Target, a DUF1798 family protein from Staphylococcus massiliensis: MDRHVLKELQVILDEIFQRFTSSKEGHAYDFYKEVVPYTKEVDAKLDLLIEEKQNIVELPYMNPMKFDNFIEHFKELTVECHFDKSRKLFIEKHKAVTYDLNYIQQHLGDIDV

Starting binder, a 118-residue nanobody: QVQLVESGGGLVQAGGSLRLSCAASGSISRFLLMGWYRQAPGKERELVAAILIRTGTTYYADSVKGRFTISRDNAKNTVYLQMNSLKPEDTAVYYCAALDRANGDLYWGQGTQVTVSS

Modelled complex:
Amino acid sequence: MDRHVLKELQVILDEIFQRFTSSKEGHAYDFYKEVVPYTKEVDAKLDLLIEEKQNIVELPYMNPMKFDNFIEHFKELTVECHFDKSRKLFIEKHKAVTYDLNYIQQHLGDIDV
Amino acid sequence: QVQLVESGGGLVQAGGSLRLSCAASGSISRFLLMGWYRQAPGKERELVAAILIRTGTTYYADSVKGRFTISRDNAKNTVYLQMNSLKPEDTAVYYCAALDRANGDLYWGQGTQVTVSS
Repeated sequence: MDRHVLKELQVILDEIFQRFTSSKEGHAYDFYKEVVPYTKEVDAKLDLLIEEKQNIVELPYMNPMKFDNFIEHFKELTVECHFDKSRKLFIEKHKAVTYDLNYIQQHLGDIDV
Repeated sequence: QVQLVESGGGLVQAGGSLRLSCAASGSISRFLLMGWYRQAPGKERELVAAILIRTGTTYYADSVKGRFTISRDNAKNTVYLQMNSLKPEDTAVYYCAALDRANGDLYWGQGTQVTVSS
């Protein structure tokens, strides 16, 4: 697994949070010109992580369902961050996705040895 | 190819109601998001309402909040837009759109005309 992809995805989660903050402050994102291209860009990077699914689901406390939920929630965040919605629900999902990504980054290197 | 077919448009007096339907040619579970967009003459296409297919979470443009309701029926592979308290400003071609869960591609229907007369 190229660890640069995991780092890029961590940067993307920070960008997602920044976009959410901008949405709460009243910035309106154009769905067709801004949101759709952003989701497509992130999906392409997530596909690289999905290629490693068989290795990732063998990690302790990981399984196919948890991995699939992590991917799905990540994709949902790329849409949700562009709308002025409940801060609590967004932050809870963002924290959960961030935790899973950090777990994968920390433990996937142990398998490579 | 994904096909999205809108129906339910027409002419209605201000204060009236219409229900739009968008039938997908396959399972809507393949989509992350489905929604309704509208375009009035000389204006850009704008989001009206959207629904996350997995969770049912809904989003609305400020101009339609409280008047429009988006919903889905997974068994019928259909998304609906209930439009109440219609205003002349709601006059537009309404498009169904679906965002592919796997690759982020956006698919469009051909549109249905909604005309609200005063």

The site was mostly helical, with target V36, T39, K40 and D43 along one stretch and E72, K75, E76, V79 and E80 along another, plus the loop residues F31, Y32, F83 and K85. Numbering is sequential along each chain and follows no antibody scheme. All structures and binding effects here were computed, not measured. Each candidate was made from the working design, the best so far, and compared with it.

Y59H/L106I changed binder Y59 in CDR2, which lay against target F83 and K85, and L106 in CDR3, which touched target Y32 and V36. The variant was predicted to bind much worse. It could not be placed reliably on the target, so neither mutation could be singled out.

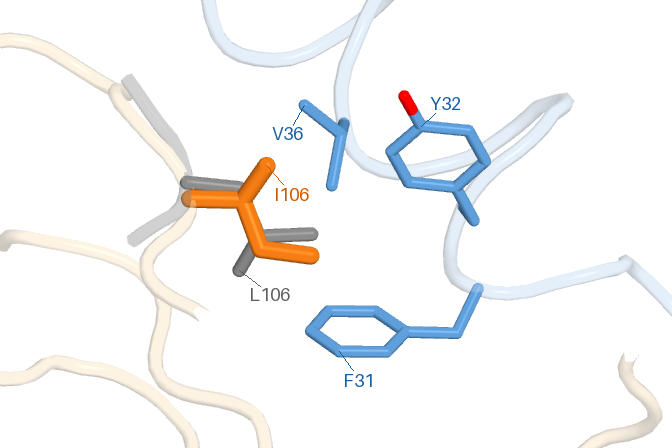
L106I near target F31, Y32 and V36, with the old side chain gray, the new one orange and target residues blue. Throughout, dashed lines are the polar contacts of just the one model drawn; a bond that most other predictions lack is treated as absent in the text.

G104S added a side chain in CDR3, where glycine's backbone hydrogen-bonded to target D43. The predicted grip tightened, and this became the working design. Serine kept the backbone bond, hydrogen-bonded to target T39 and D43, and nestled against T39 and K40. A small hydroxyl probably suited this polar patch. Elsewhere, binder Y59 gained a hydrogen bond to target E80.

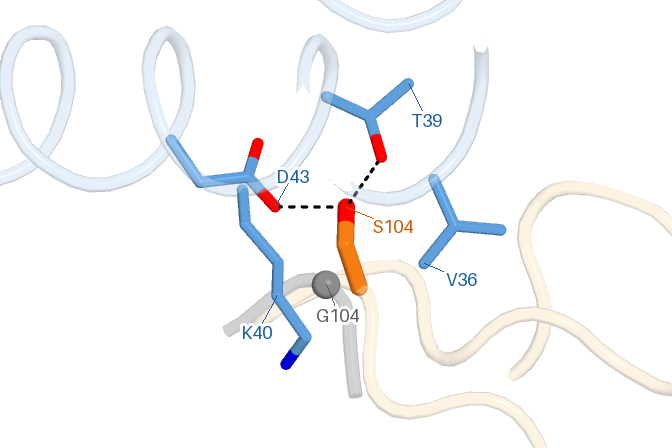
G104S with target V36, T39, K40 and D43.

R101L replaced a CDR3 arginine that formed a salt bridge with target E72 and a backbone hydrogen bond with K75. It rendered the binder far less potent in predicted binding. Leucine kept the backbone bond and leaned on K75, but that nonpolar contact apparently could not replace the charge pair.

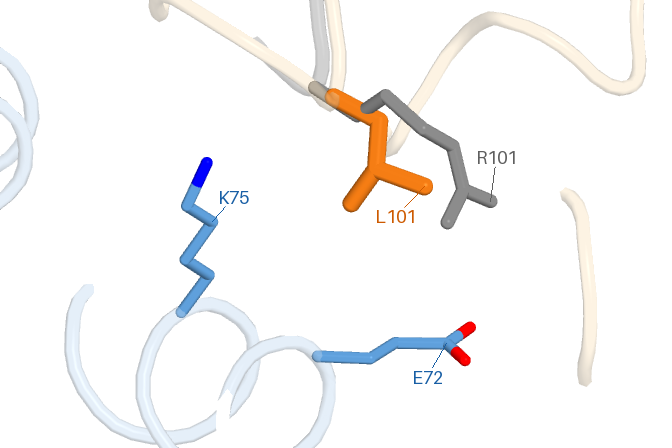
R101L with target E72 and K75.

L32Y/L52M altered binder L32 in CDR1, resting on target K75, E76 and V79, and L52 in CDR2, resting on E80. In the prediction, binding was badly impaired. The tyrosine lost target V79 while the methionine picked it up, and binder R54 lost contact with target E72 and H73. Either longer side chain may have disturbed the fit.

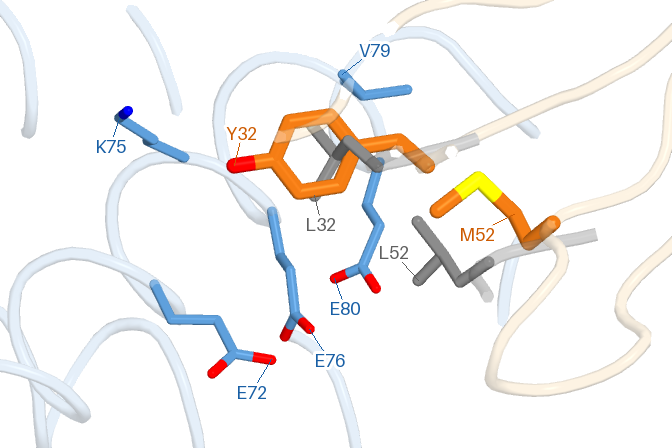
L32Y/L52M with target E72, K75, E76, V79 and E80.

R101T/A102R changed the arginine paired with target E72 and its CDR3 neighbor, both backbone-bonded to target K75. The computed call was that binding went down. Both backbone bonds survived, but R102 did not take over the salt bridge, suggesting that the charge had to be in the right place.

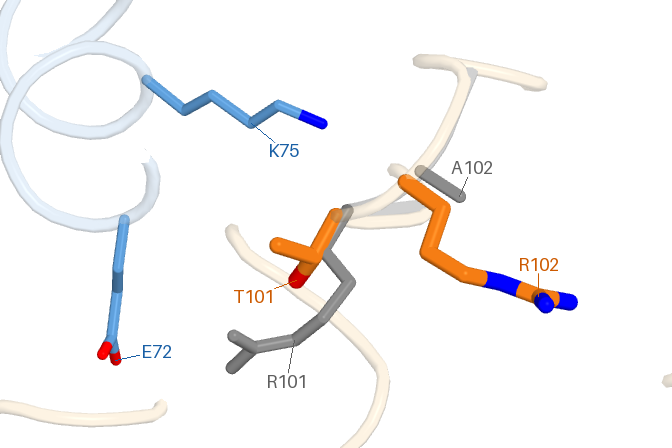
R101T/A102R with target E72 and K75.

Y59T removed the ring that covered target F83 and K85, along with its hydrogen bond to E80. The variant was expected to bind far less tightly than the working design. Threonine reached only F83, and framework L47 of the binder came away from that residue. The short side chain probably left the patch underfilled.

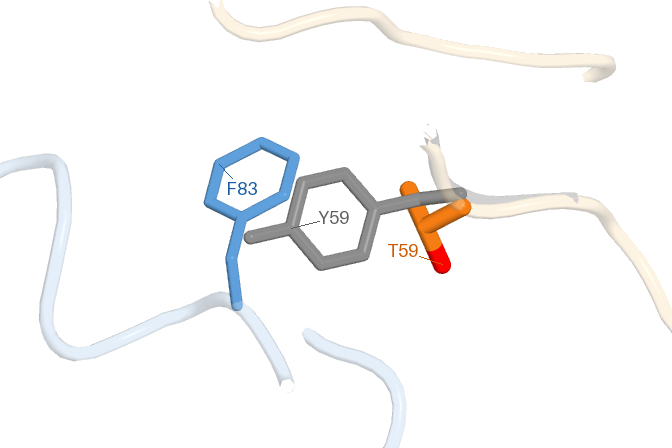
Y59T with target F83, the old binder laid onto the new pose.

R101Q put a neutral, polar side chain in place of the arginine bridging to target E72. The variant was modelled as binding much worse. Glutamine retained only the backbone bond to target K75. As with leucine and threonine, the salt bridge was gone, which pointed to a need for positive charge.

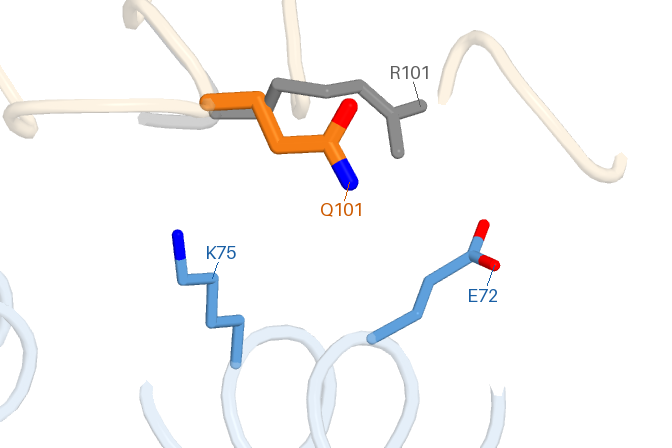
R101Q with target E72 and K75.

L33F/N103F introduced rings at CDR1 L33, which touched target F31 and V79, and CDR3 N103, whose backbone bonded to target K40. The predicted grip loosened sharply. No trustworthy pose emerged; crowding was plausible, but could not be assigned to either position.

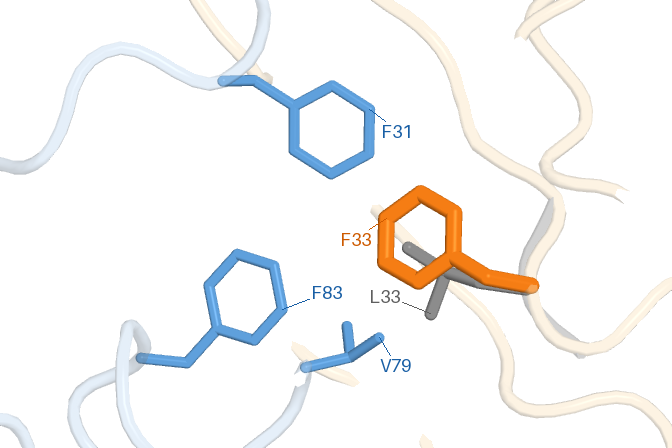
L33F with target F31, V79 and F83.

L99F enlarged a CDR3 leucine in contact with target V36. It made the binder far less potent at binding, by prediction. Phenylalanine added target F31 and T39, but binder L32 lost target K75 and E76, and binder L33 lost V79. The ring seemed to gain its contacts at the expense of CDR1.

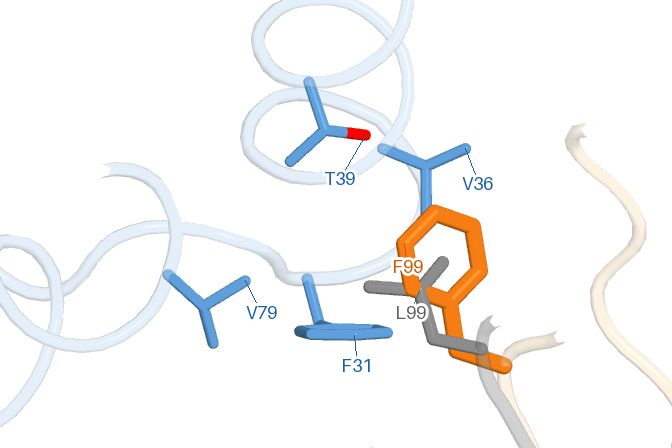
L99F with target F31, V36, T39 and V79.

T55S/Y59F trimmed two CDR2 residues: T55, which only grazed target E76, and Y59, which bonded to E80 and lay on F83 and K85. Predicted binding was greatly improved, and this became the working design, with G104S retained. S55 remained marginal. F59 gave up the hydrogen bond but packed against target V79, E80, F83 and K85, while binder L52 gained target E76 and V79. Binder R54 lost its bonds to target H73 and E76. Dropping the tyrosine hydroxyl may have allowed closer packing, though neither mutation was tested alone.

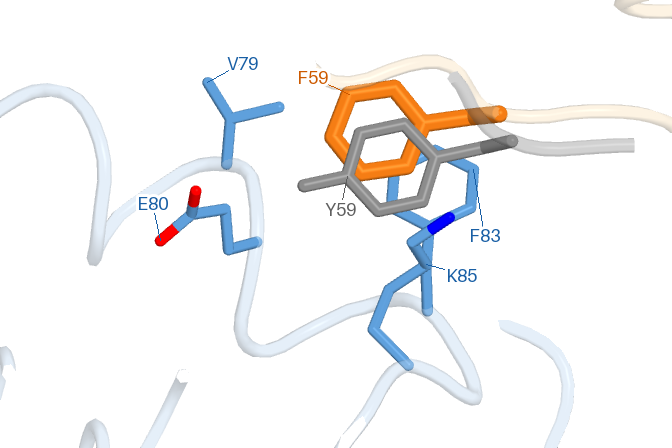
Y59F with target V79, E80, F83 and K85.

L32W/L33I changed the CDR1 leucines, the first touching target K75 and the second F31 and V79. The computed call was a steep drop in binding. Tryptophan added target E76 and V79, and isoleucine added F83, but binder L52 and L47 lost contacts with those same residues. The new side chains may simply have displaced well-fitted neighbors.

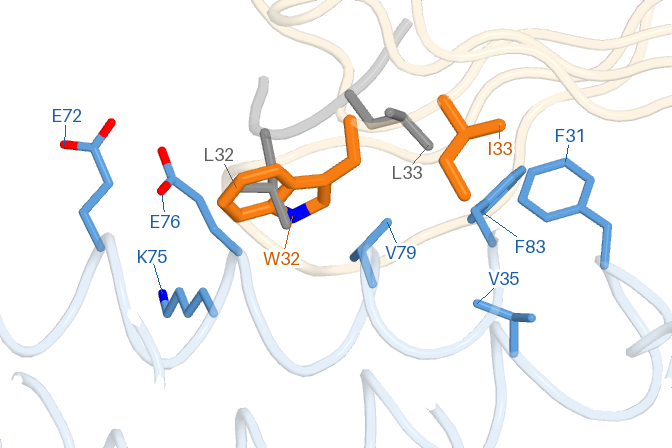
L32W/L33I with target F31, K75, E76, V79 and F83.

L52R placed a charge where leucine packed against target E76, V79 and E80. The variant was expected to bind much less tightly than the working design. Its pose was too uncertain to interpret. Despite the nearby glutamates, this position may have needed a compact nonpolar side chain.

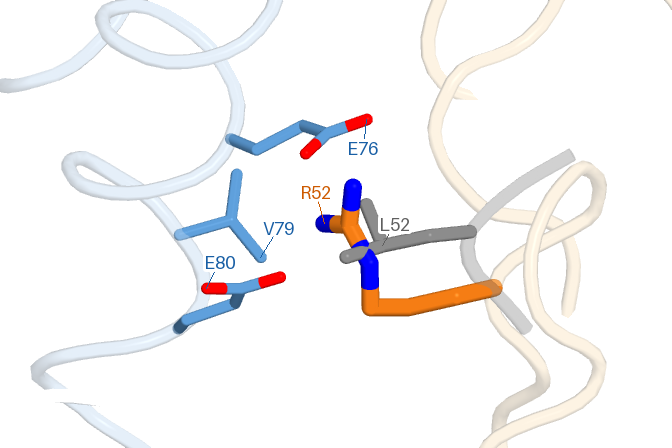
L52R with target E76, V79 and E80.

L52F/R54S changed that same leucine and the CDR2 arginine now salt-bridged to target E72. The variant was predicted to bind far worse. Phenylalanine traded target E76 for F83, serine scarcely reached E72 or E76, and binder L33 and F59 both lost target V79. The missing charge, the added bulk or both could have been responsible.

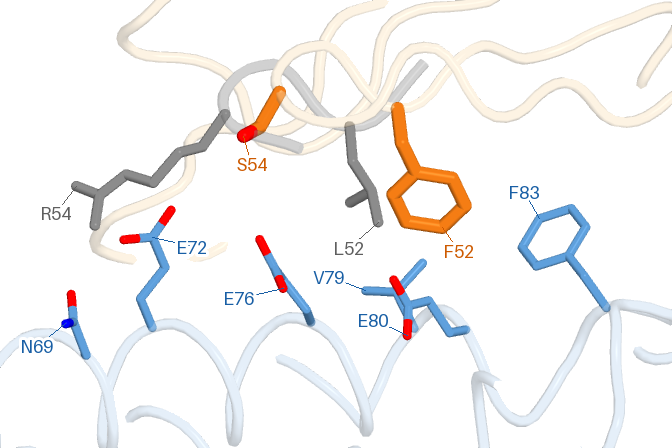
L52F/R54S with target E72, E76, V79, E80 and F83.

S104K lengthened the serine that hydrogen-bonded to target T39 and D43. The modelled grip loosened markedly. Lysine only brushed target K40 and D43, and binder N103 and D105 lost their bonds to K40. A long side chain probably unseated this part of CDR3.

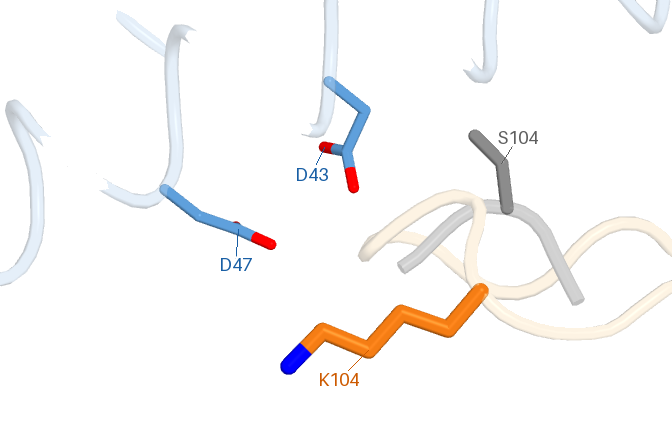
S104K with target D43 and D47, the old binder laid onto the new pose.

N103R replaced the asparagine whose backbone bonded to target K40. It rendered the binder less potent in predicted binding. The backbone bond persisted and no new contact appeared, so the contacts left the decline unexplained.

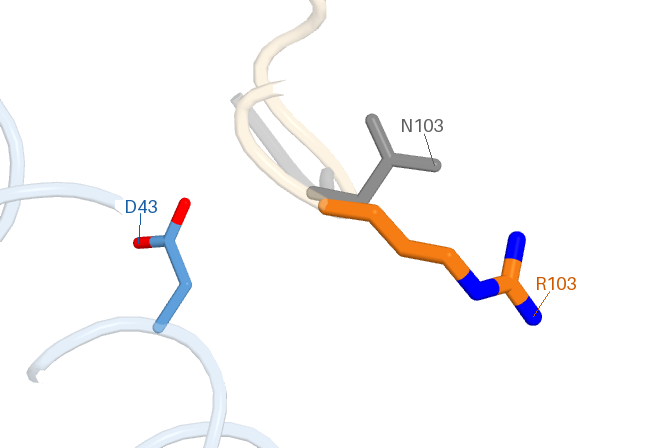
N103R with target D43.

F59Y/R101T restored the hydroxyl on the ring covering target V79, E80, F83 and K85, and removed the CDR3 arginine paired with E72. Predicted binding was severely impaired. Tyrosine regained its bond to target E80, but binder positions 33, 52 and 59 all lost V79, and threonine made no salt bridge. Both losses fitted earlier observations, though their shares could not be separated.

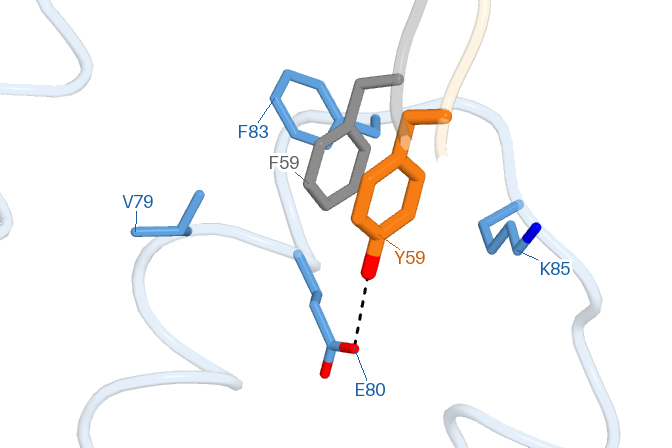
F59Y with target V79, E80, F83 and K85.

F59R exchanged the ring on target V79, E80, F83 and K85 for a flexible, charged side chain. The computed call was that binding went far down. Arginine hydrogen-bonded to the backbone of target Y29 and H82 but, of the original contacts, kept only F83. Binder T58 also lost its backbone bond to target K85. The new bonds apparently could not replace the ring's broad packing.

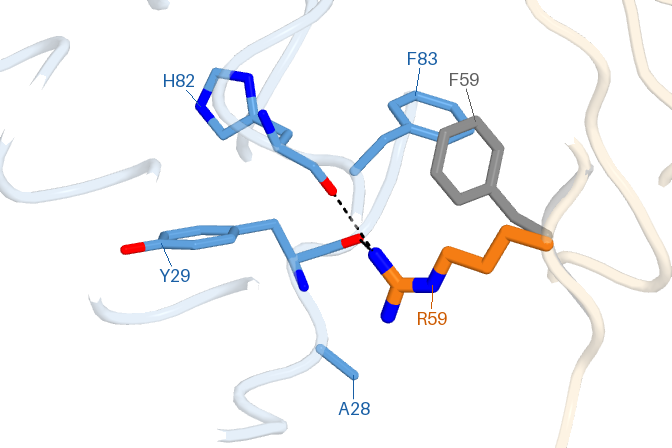
F59R with target A28, Y29, H82 and F83, the old binder laid onto the new pose.

F59V/S104R changed that ring and the serine bonded to target T39 and D43. The variant was expected to bind far less tightly than the working design. Valine touched only target F83. Arginine formed a salt bridge with target D43 and reached K75 and T78, but lost T39. Poor coverage at 59 and excess length at 104 were both plausible causes.

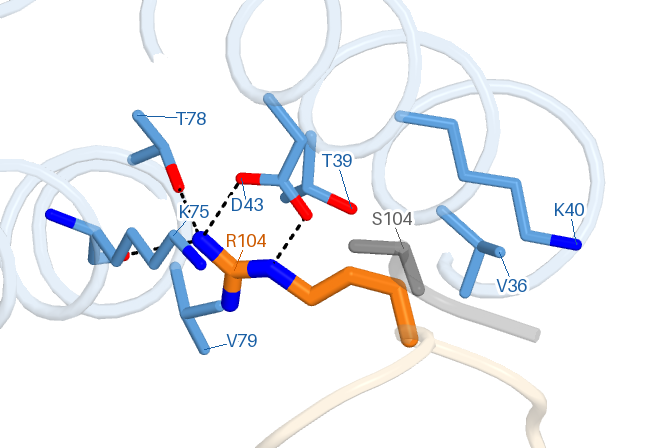
S104R with target T39, K40, D43, K75 and T78.

The best design overall was T55S/Y59F/G104S, predicted to bind far better than the start, with a confidently modelled interface.

Its sequence: QVQLVESGGGLVQAGGSLRLSCAASGSISRFLLMGWYRQAPGKERELVAAILIRSGTTFYADSVKGRFTISRDNAKNTVYLQMNSLKPEDTAVYYCAALDRANSDLYWGQGTQVTVSS

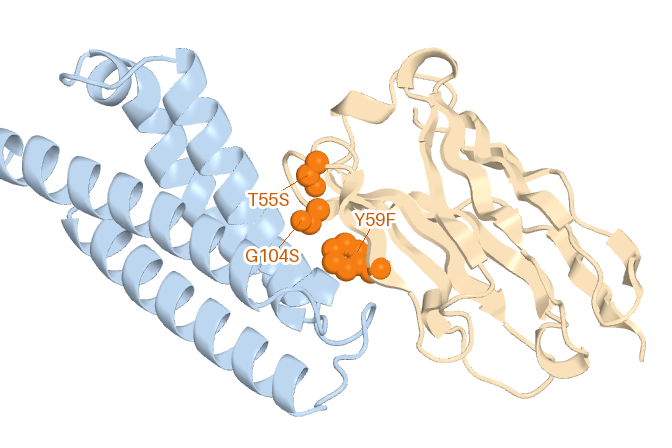
The final complex, with the target pale blue, the binder pale orange and side chains that differ from the start as orange spheres.

The predictions favored a binder that covered the target's nonpolar surface closely and matched the polar residues around it. At binder position 59 they favored an aromatic ring across target V79, E80, F83 and K85, with phenylalanine in the best design. At 104 they favored a small hydrogen-bonding side chain, serine, for target T39 and D43. At 101 they favored arginine paired with target E72. Binder R54 shared that glutamate, though its contribution was never isolated.

Leucines at binder positions 32, 33, 52 and 99 packed around target F31, V36, K75 and V79, and no candidate replacing them was predicted to do better. Binder Y37, L47, L106 and W108 covered the target's aromatic loop residues, and D105 paired with target K40, but none of these was tested alone.

The predictions argued against enlarging those leucines, shortening the side chain at 59, neutralizing 101, or adding long positive side chains at 52, 59, 103 or 104, even near acidic target residues. New contacts at one position often came with losses at its neighbors, so each mutation was best judged across the whole interface.